A phenylalanine on a loop, just past a short strand, is the landmark of this site on a DUF35 domain-containing protein from Micrococcaceae. The binder is a 78-residue minibinder that meets it with two helices. All structures and binding effects here are computed, not measured.

Target sequence: MTSTASCTNTGIYRIIPSANGSFPLLPDSPRGSDATPLVRLSSTHLKNDPPTVDLSVALFEVSSPASKDFPGLALGQEATFDGYTIRITSICEGEVRFDLVQQPG

Starting binder sequence: SLFLSEAEEAQRKILARARIYYERAMAETSPEGVGIRVNQIDAFVNWMFGDKNSPYFKAAMALVEEAKRHYAEVKARN

Computed backbone of the complex, before any changes:
Amino acid sequence: MTSTASCTNTGIYRIIPSANGSFPLLPDSPRGSDATPLVRLSSTHLKNDPPTVDLSVALFEVSSPASKDFPGLALGQEATFDGYTIRITSICEGEVRFDLVQQPG
Amino acid sequence: SLFLSEAEEAQRKILARARIYYERAMAETSPEGVGIRVNQIDAFVNWMFGDKNSPYFKAAMALVEEAKRHYAEVKARN
Repeated sequence: MTSTASCTNTGIYRIIPSANGSFPLLPDSPRGSDATPLVRLSSTHLKNDPPTVDLSVALFEVSSPASKDFPGLALGQEATFDGYTIRITSICEGEVRFDLVQQPG
Repeated sequence: SLFLSEAEEAQRKILARARIYYERAMAETSPEGVGIRVNQIDAFVNWMFGDKNSPYFKAAMALVEEAKRHYAEVKARN
């Protein structure tokens, strides 16, 4: 059961389970495209009050590989990784949307 | 339809990045350099694809396997 208040269908960036990394992908890092963070939807908890999502973010840069988990993000909450800040704008069954509110450079 | 879905477009871009990593691995001449880059491609492809039946995933995994064969060849020479 999906909370209609959190499933706003707004947000420029989408994540679905079949394709990790948002679409569109985040804008490139000043260090280049292999330093641009990639976002994966780990879990959606639609029955939580409020509904939440677990996201993972990773870099696959050979010199500085990194990852971070962001559990329990509700609508309007932000995640910051490597100078990028995203804000959750929609939590629906099978789809999460967010906006990019800060990027490096 | 003549237009790719947003999900297909995202997978196509992931494959394109995997190909860039593959080309970098194929250009390396030292075993250490090749090994690091093979690990990069392998980790990237397996992390990024949620749908392992996708033709984009299968194409990306073919690049991983080619890079692993290249790594074995470079190790055998050094």

Every substitution is in the binder, and each variant is compared with the parent sequence, the best design up to that point.

What does F44W do, where the second helix rests against target L38?

Prediction: The variant ranks far worse, with no reliable binding pose. The larger indole probably does not fit the space that phenylalanine fills.

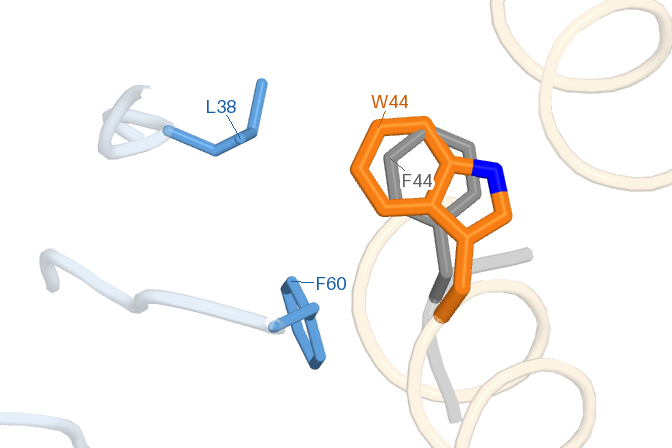
F44W is shown near target L38 and F60, with the old side chain gray, the new one orange and target residues blue. Dashes in these pictures mark polar contacts in a single prediction; the text follows the consensus of the predictions, so the two can differ.

What follows from I14F, A43K and W47F? I14, on the first helix, has no steady contact. A43 touches target F60, and W47 lies across target L38–R40, S56–A58 and F60.

Prediction: Predicted affinity is far higher, and this becomes the parent sequence. F14 reaches target loop residues A19, G21, S22 and L25, while K43 stays against F60. F47 covers the same strand surface and adds a backbone hydrogen bond to target R40. Filling the loop and fitting the strands better may both contribute.

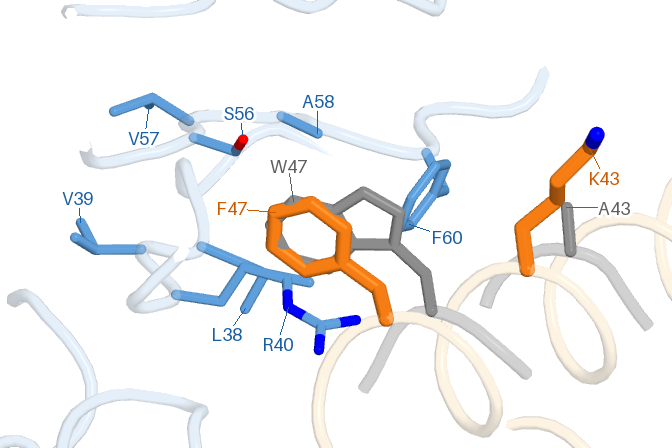
W47F and A43K are shown with target L38–R40, S56–A58 and F60.

How do E9Y, K13L and K43E fare, given that E9 and K13 touch target F23, and K43 touches target F60?

Prediction: The variant ranks higher and is carried forward. Y9 lies against F23, L13 moves to target P24 and L25, and E43 keeps the F60 contact. Uncharged side chains plausibly suit this nonpolar loop, although binder R37 loses a salt bridge to target D34.

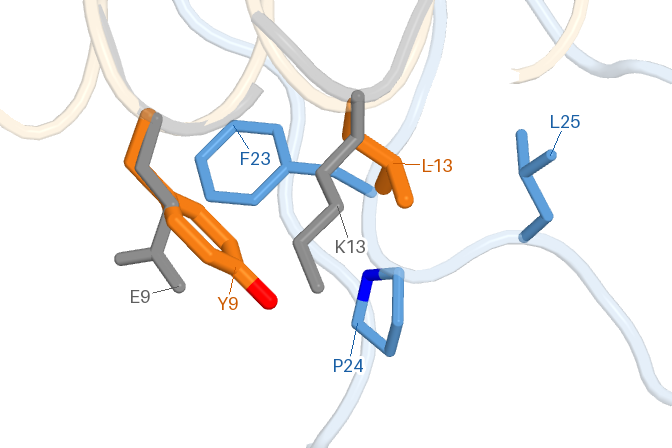
K13L and E9Y are shown with target F23, P24 and L25.

What about R17I, R37Y and N46H? R17 leans on target L25, R37 on target V62, and N46 makes a backbone hydrogen bond to target R40.

Prediction: The design ranks far lower, and its placement is uncertain. The long, flexible arginines may be hard to replace, but no single cause can be assigned.

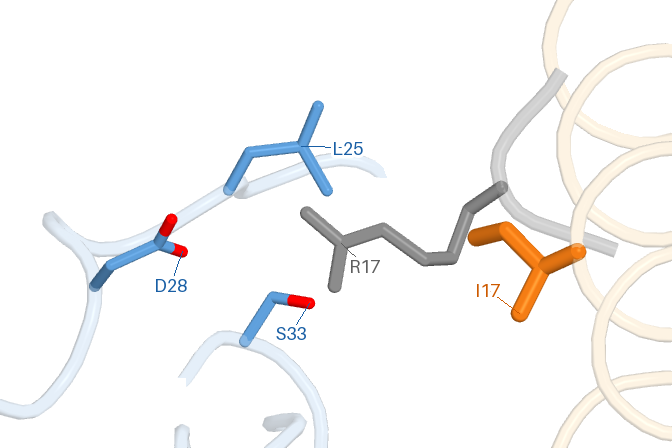
R17I is shown with target L25, D28 and S33.

What happens with A10W, F14M and I36L, where A10 touches target F23, F14 fills the target loop around it, and I36 meets target V62?

Prediction: Predicted affinity decreases sharply, and the binder shifts. W10 and L36 find no steady partner, while M14 ends up at target L38. A bulky residue at 10 and the missing ring at 14 may together unseat the first helix.

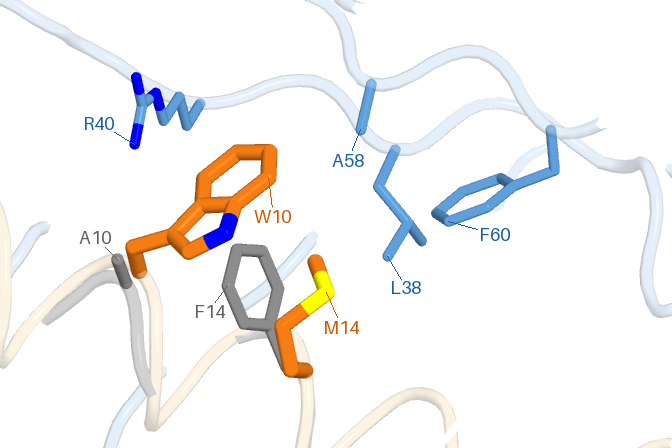
F14M and A10W are shown with target L38, R40, A58 and F60, the old binder laid onto the new pose.

Where do E43M, F44I and F47P lead? E43 touches target F60, F44 touches target L38, and F47 spans the target's strands.

Prediction: The variant ranks far worse and has no dependable pose. Both aromatic rings are gone, and proline probably disrupts the helix as well.

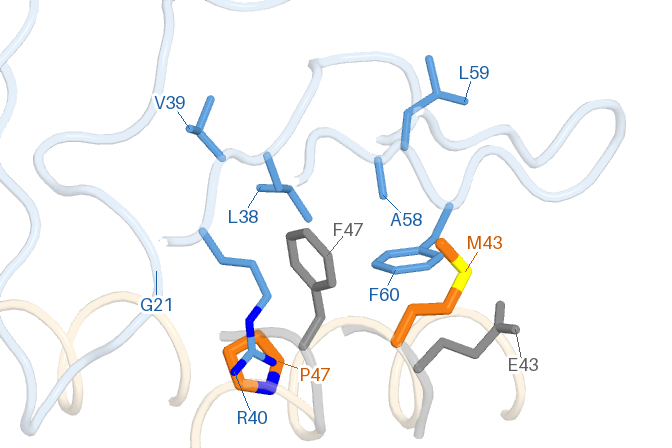
F47P and E43M are shown with target G21, L38–R40 and A58–F60, the variant laid onto the earlier pose.

What do A7L, L13A and N46L bring? A7 grazes target I16 and S18, L13 rests on target P24 and L25, and N46 hydrogen-bonds through backbone to target R40.

Prediction: Predicted affinity is lower. L7 settles against target I16, S18 and A19, but A13 loses its partners and L46 only brushes R40. The losses seem to outweigh the new packing.

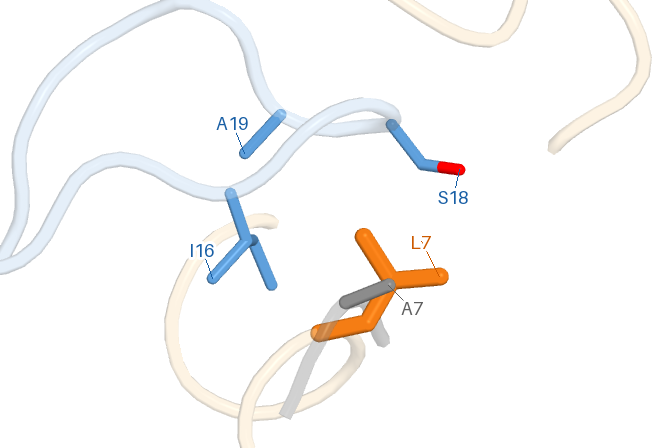
A7L is shown with target I16, S18 and A19.

How do Y9A, Y21K and E43V compare, when the old residues touch target F23, D34 and F60, respectively?

Prediction: The variant ranks far lower. K21 forms a salt bridge with D34 and V43 adds target P65, but A9 lets go of F23. Contacts with target L25 and V62 also disappear, suggesting that an exposed salt bridge cannot make up for lost packing.

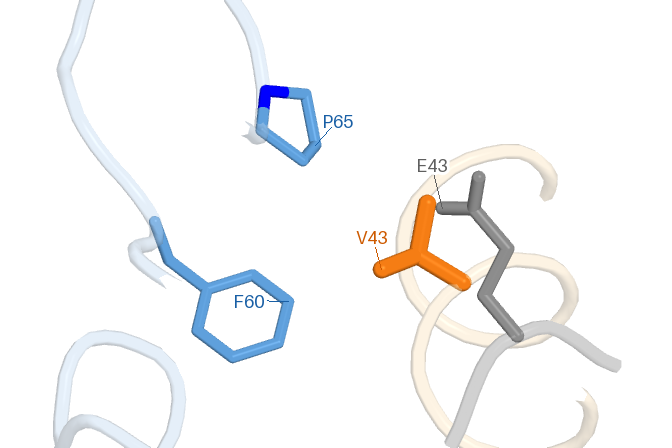
E43V is shown with target F60 and P65.

What comes of R17H, F47E and G50L? R17 touches target L25, F47 covers the strands, and G50, in a binder loop, skims target P17–N20.

Prediction: Predicted affinity is far lower, and no convincing pose emerges. Placing a charge on the largely nonpolar strand patch is a likely cost, and leucine may crowd the target loop.

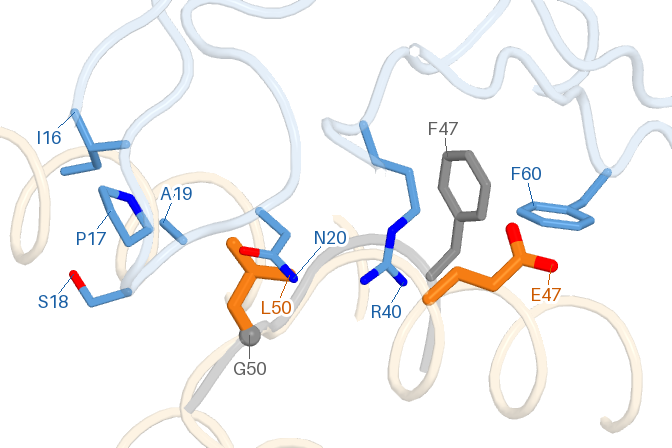
F47E and G50L are shown with target I16–N20, R40 and F60, the variant laid onto the earlier pose.

What is the effect of L13K, F14I and E43F? L13 touches target P24 and L25, F14 sits in the same loop, and E43 meets target F60.

Prediction: The design ranks far worse. K13 turns to target F23, and I14 hardly reaches target A19. F43 spreads over target A58, F60 and P65, but binder Q40 and F47 lose hydrogen bonds. The vacated loop is a plausible cause.

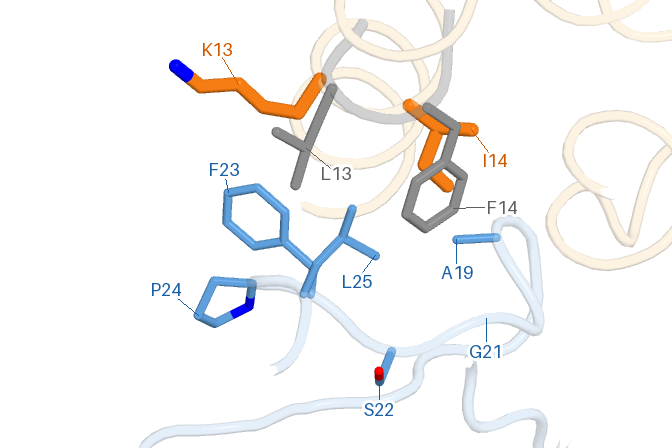
F14I and L13K are shown with target A19 and G21–L25.

What do E6D, A10W and F14M change? E6 forms a salt bridge with target R14, while A10 and F14 both touch target F23.

Prediction: Predicted affinity decreases greatly, and the pose moves. W10 still touches F23, but D6 and M14 have no steady contacts, and binder M48 loses its backbone bond to target G21. Aspartate may be too short, though the other substitutions could explain the shift.

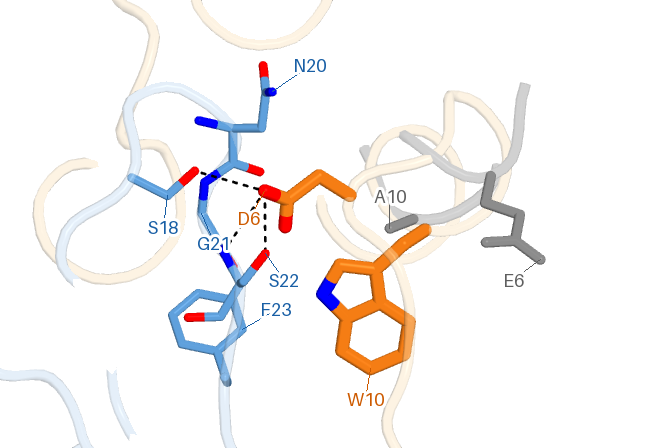
E6D and A10W are shown with target S18 and N20–F23, the old binder laid onto the new pose.

What does Q40R do alone, where Q40 hydrogen-bonds to target D34 and the backbone of target F60?

Prediction: Predicted affinity increases, making this the parent sequence. Binder R40 lies along target F60 and P65 and hydrogen-bonds to the backbone of target E61 and V62. Arginine's length probably lets it pack while its tip reaches the carbonyls. Binder Y21 also gains a hydrogen bond to the backbone of target S33.

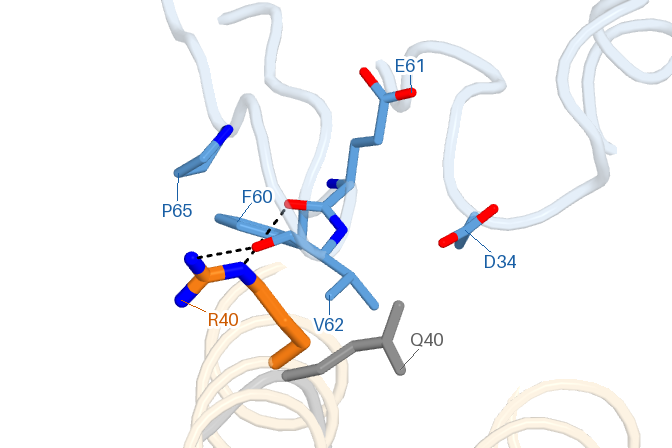
Q40R is shown with target D34, F60–V62 and P65.

How do E6Q, I36W and G50Y fare? E6 pairs with target R14, I36 touches target V62, and G50 lightly meets target S18–N20.

Prediction: The variant ranks far lower. Q6 hydrogen-bonds to R14, W36 adds target S63, and Y50 contacts target P17, S18 and N20. However, binder R17 loses its salt bridge to target D28. Weaker charge pairing or crowding could outweigh the added contacts.

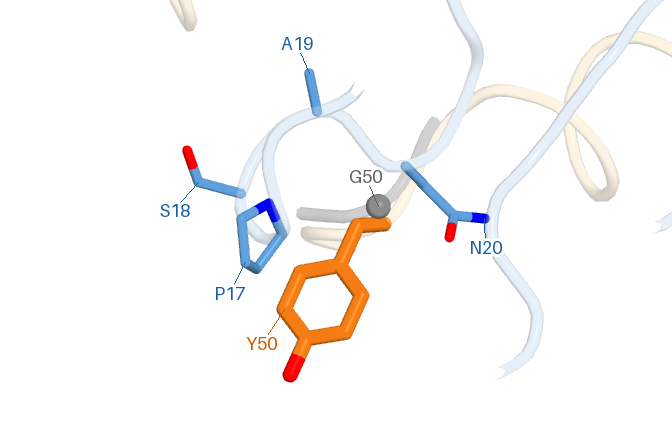
G50Y is shown with target P17–N20.

What results from A10I, Y21M and R37W? A10 touches target F23, Y21 engages target S33 and D34, and R37 lies against target V62.

Prediction: Predicted affinity is far lower, with no trustworthy pose. As with tryptophan, position 10 may lack room, and methionine also removes the tyrosine hydroxyl.

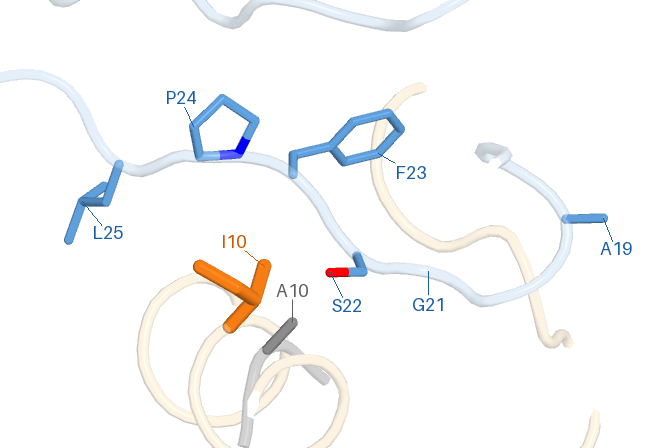
A10I is shown with target A19 and G21–L25.

What about F14V, R40Y and E43D? F14 fills the target loop, R40 engages target F60–V62 and P65, and E43 touches target F60.

Prediction: The design ranks far worse and cannot be placed with confidence. Valine is probably too small for the loop, and tyrosine cannot reproduce arginine's hydrogen bonding.

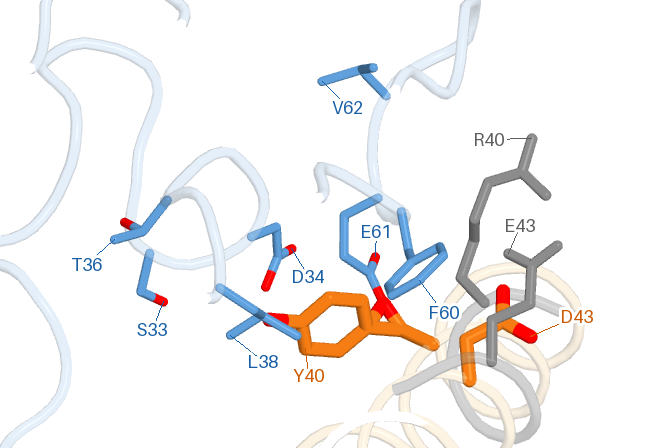
R40Y and E43D are shown with target S33, D34, T36, L38 and F60–V62.

What do F14I, R37K and E43Y do, where the old residues touch the target's G21–F23 and L25, its V62, and its F60, respectively?

Prediction: Predicted affinity decreases steeply. K37 pairs with target D34 and Y43 covers target A58, F60 and P65. But I14 only grazes target A19, and binder Y9 and L13 lose their loop contacts, suggesting that F14 holds its neighbours in place.

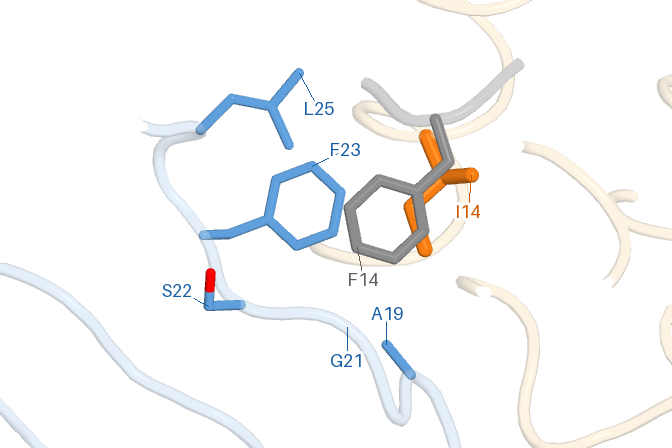
F14I is shown with target A19, G21–F23 and L25.

The best design is the Q40R variant, which ranks far higher than the start and has a confidently predicted interface. Relative to the start, it carries E9Y, K13L, I14F, Q40R, A43E and W47F.

Final binder sequence: SLFLSEAEYAQRLFLARARIYYERAMAETSPEGVGIRVNRIDEFVNFMFGDKNSPYFKAAMALVEEAKRHYAEVKARN

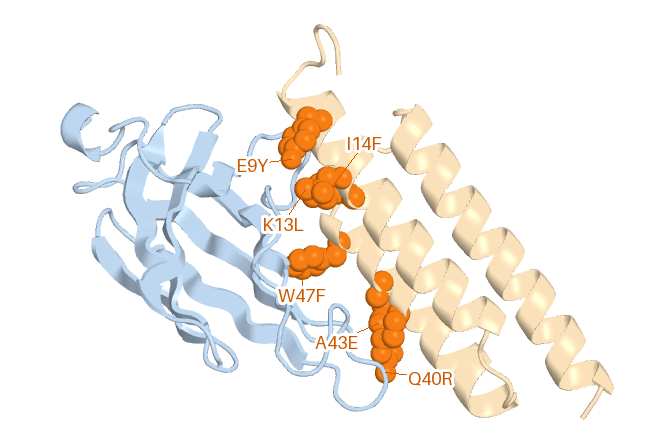
The final complex is shown with the target pale blue, the binder pale orange and the substituted side chains as orange spheres.

The predictions favor a binder that covers two largely nonpolar patches. Target loop G21–L25 suits phenylalanine at binder position 14, flanked by tyrosine at 9, leucine at 13 and a small alanine at 10. The target's strands and F60 suit phenylalanine at binder positions 44 and 47, with arginine at 40 reaching the E61 and V62 backbone. Around the edge, binder E6 and R17 pair with target R14 and D28, and binder Y21 bonds to target S33.

The predictions disfavor tryptophan at 44, nonaromatic residues at 14 or 47, bulk at 10 or 50, and trading loop packing for salt bridges to target D34. Only F44W and Q40R are tested alone, so the other preferences are inferences from combined substitutions.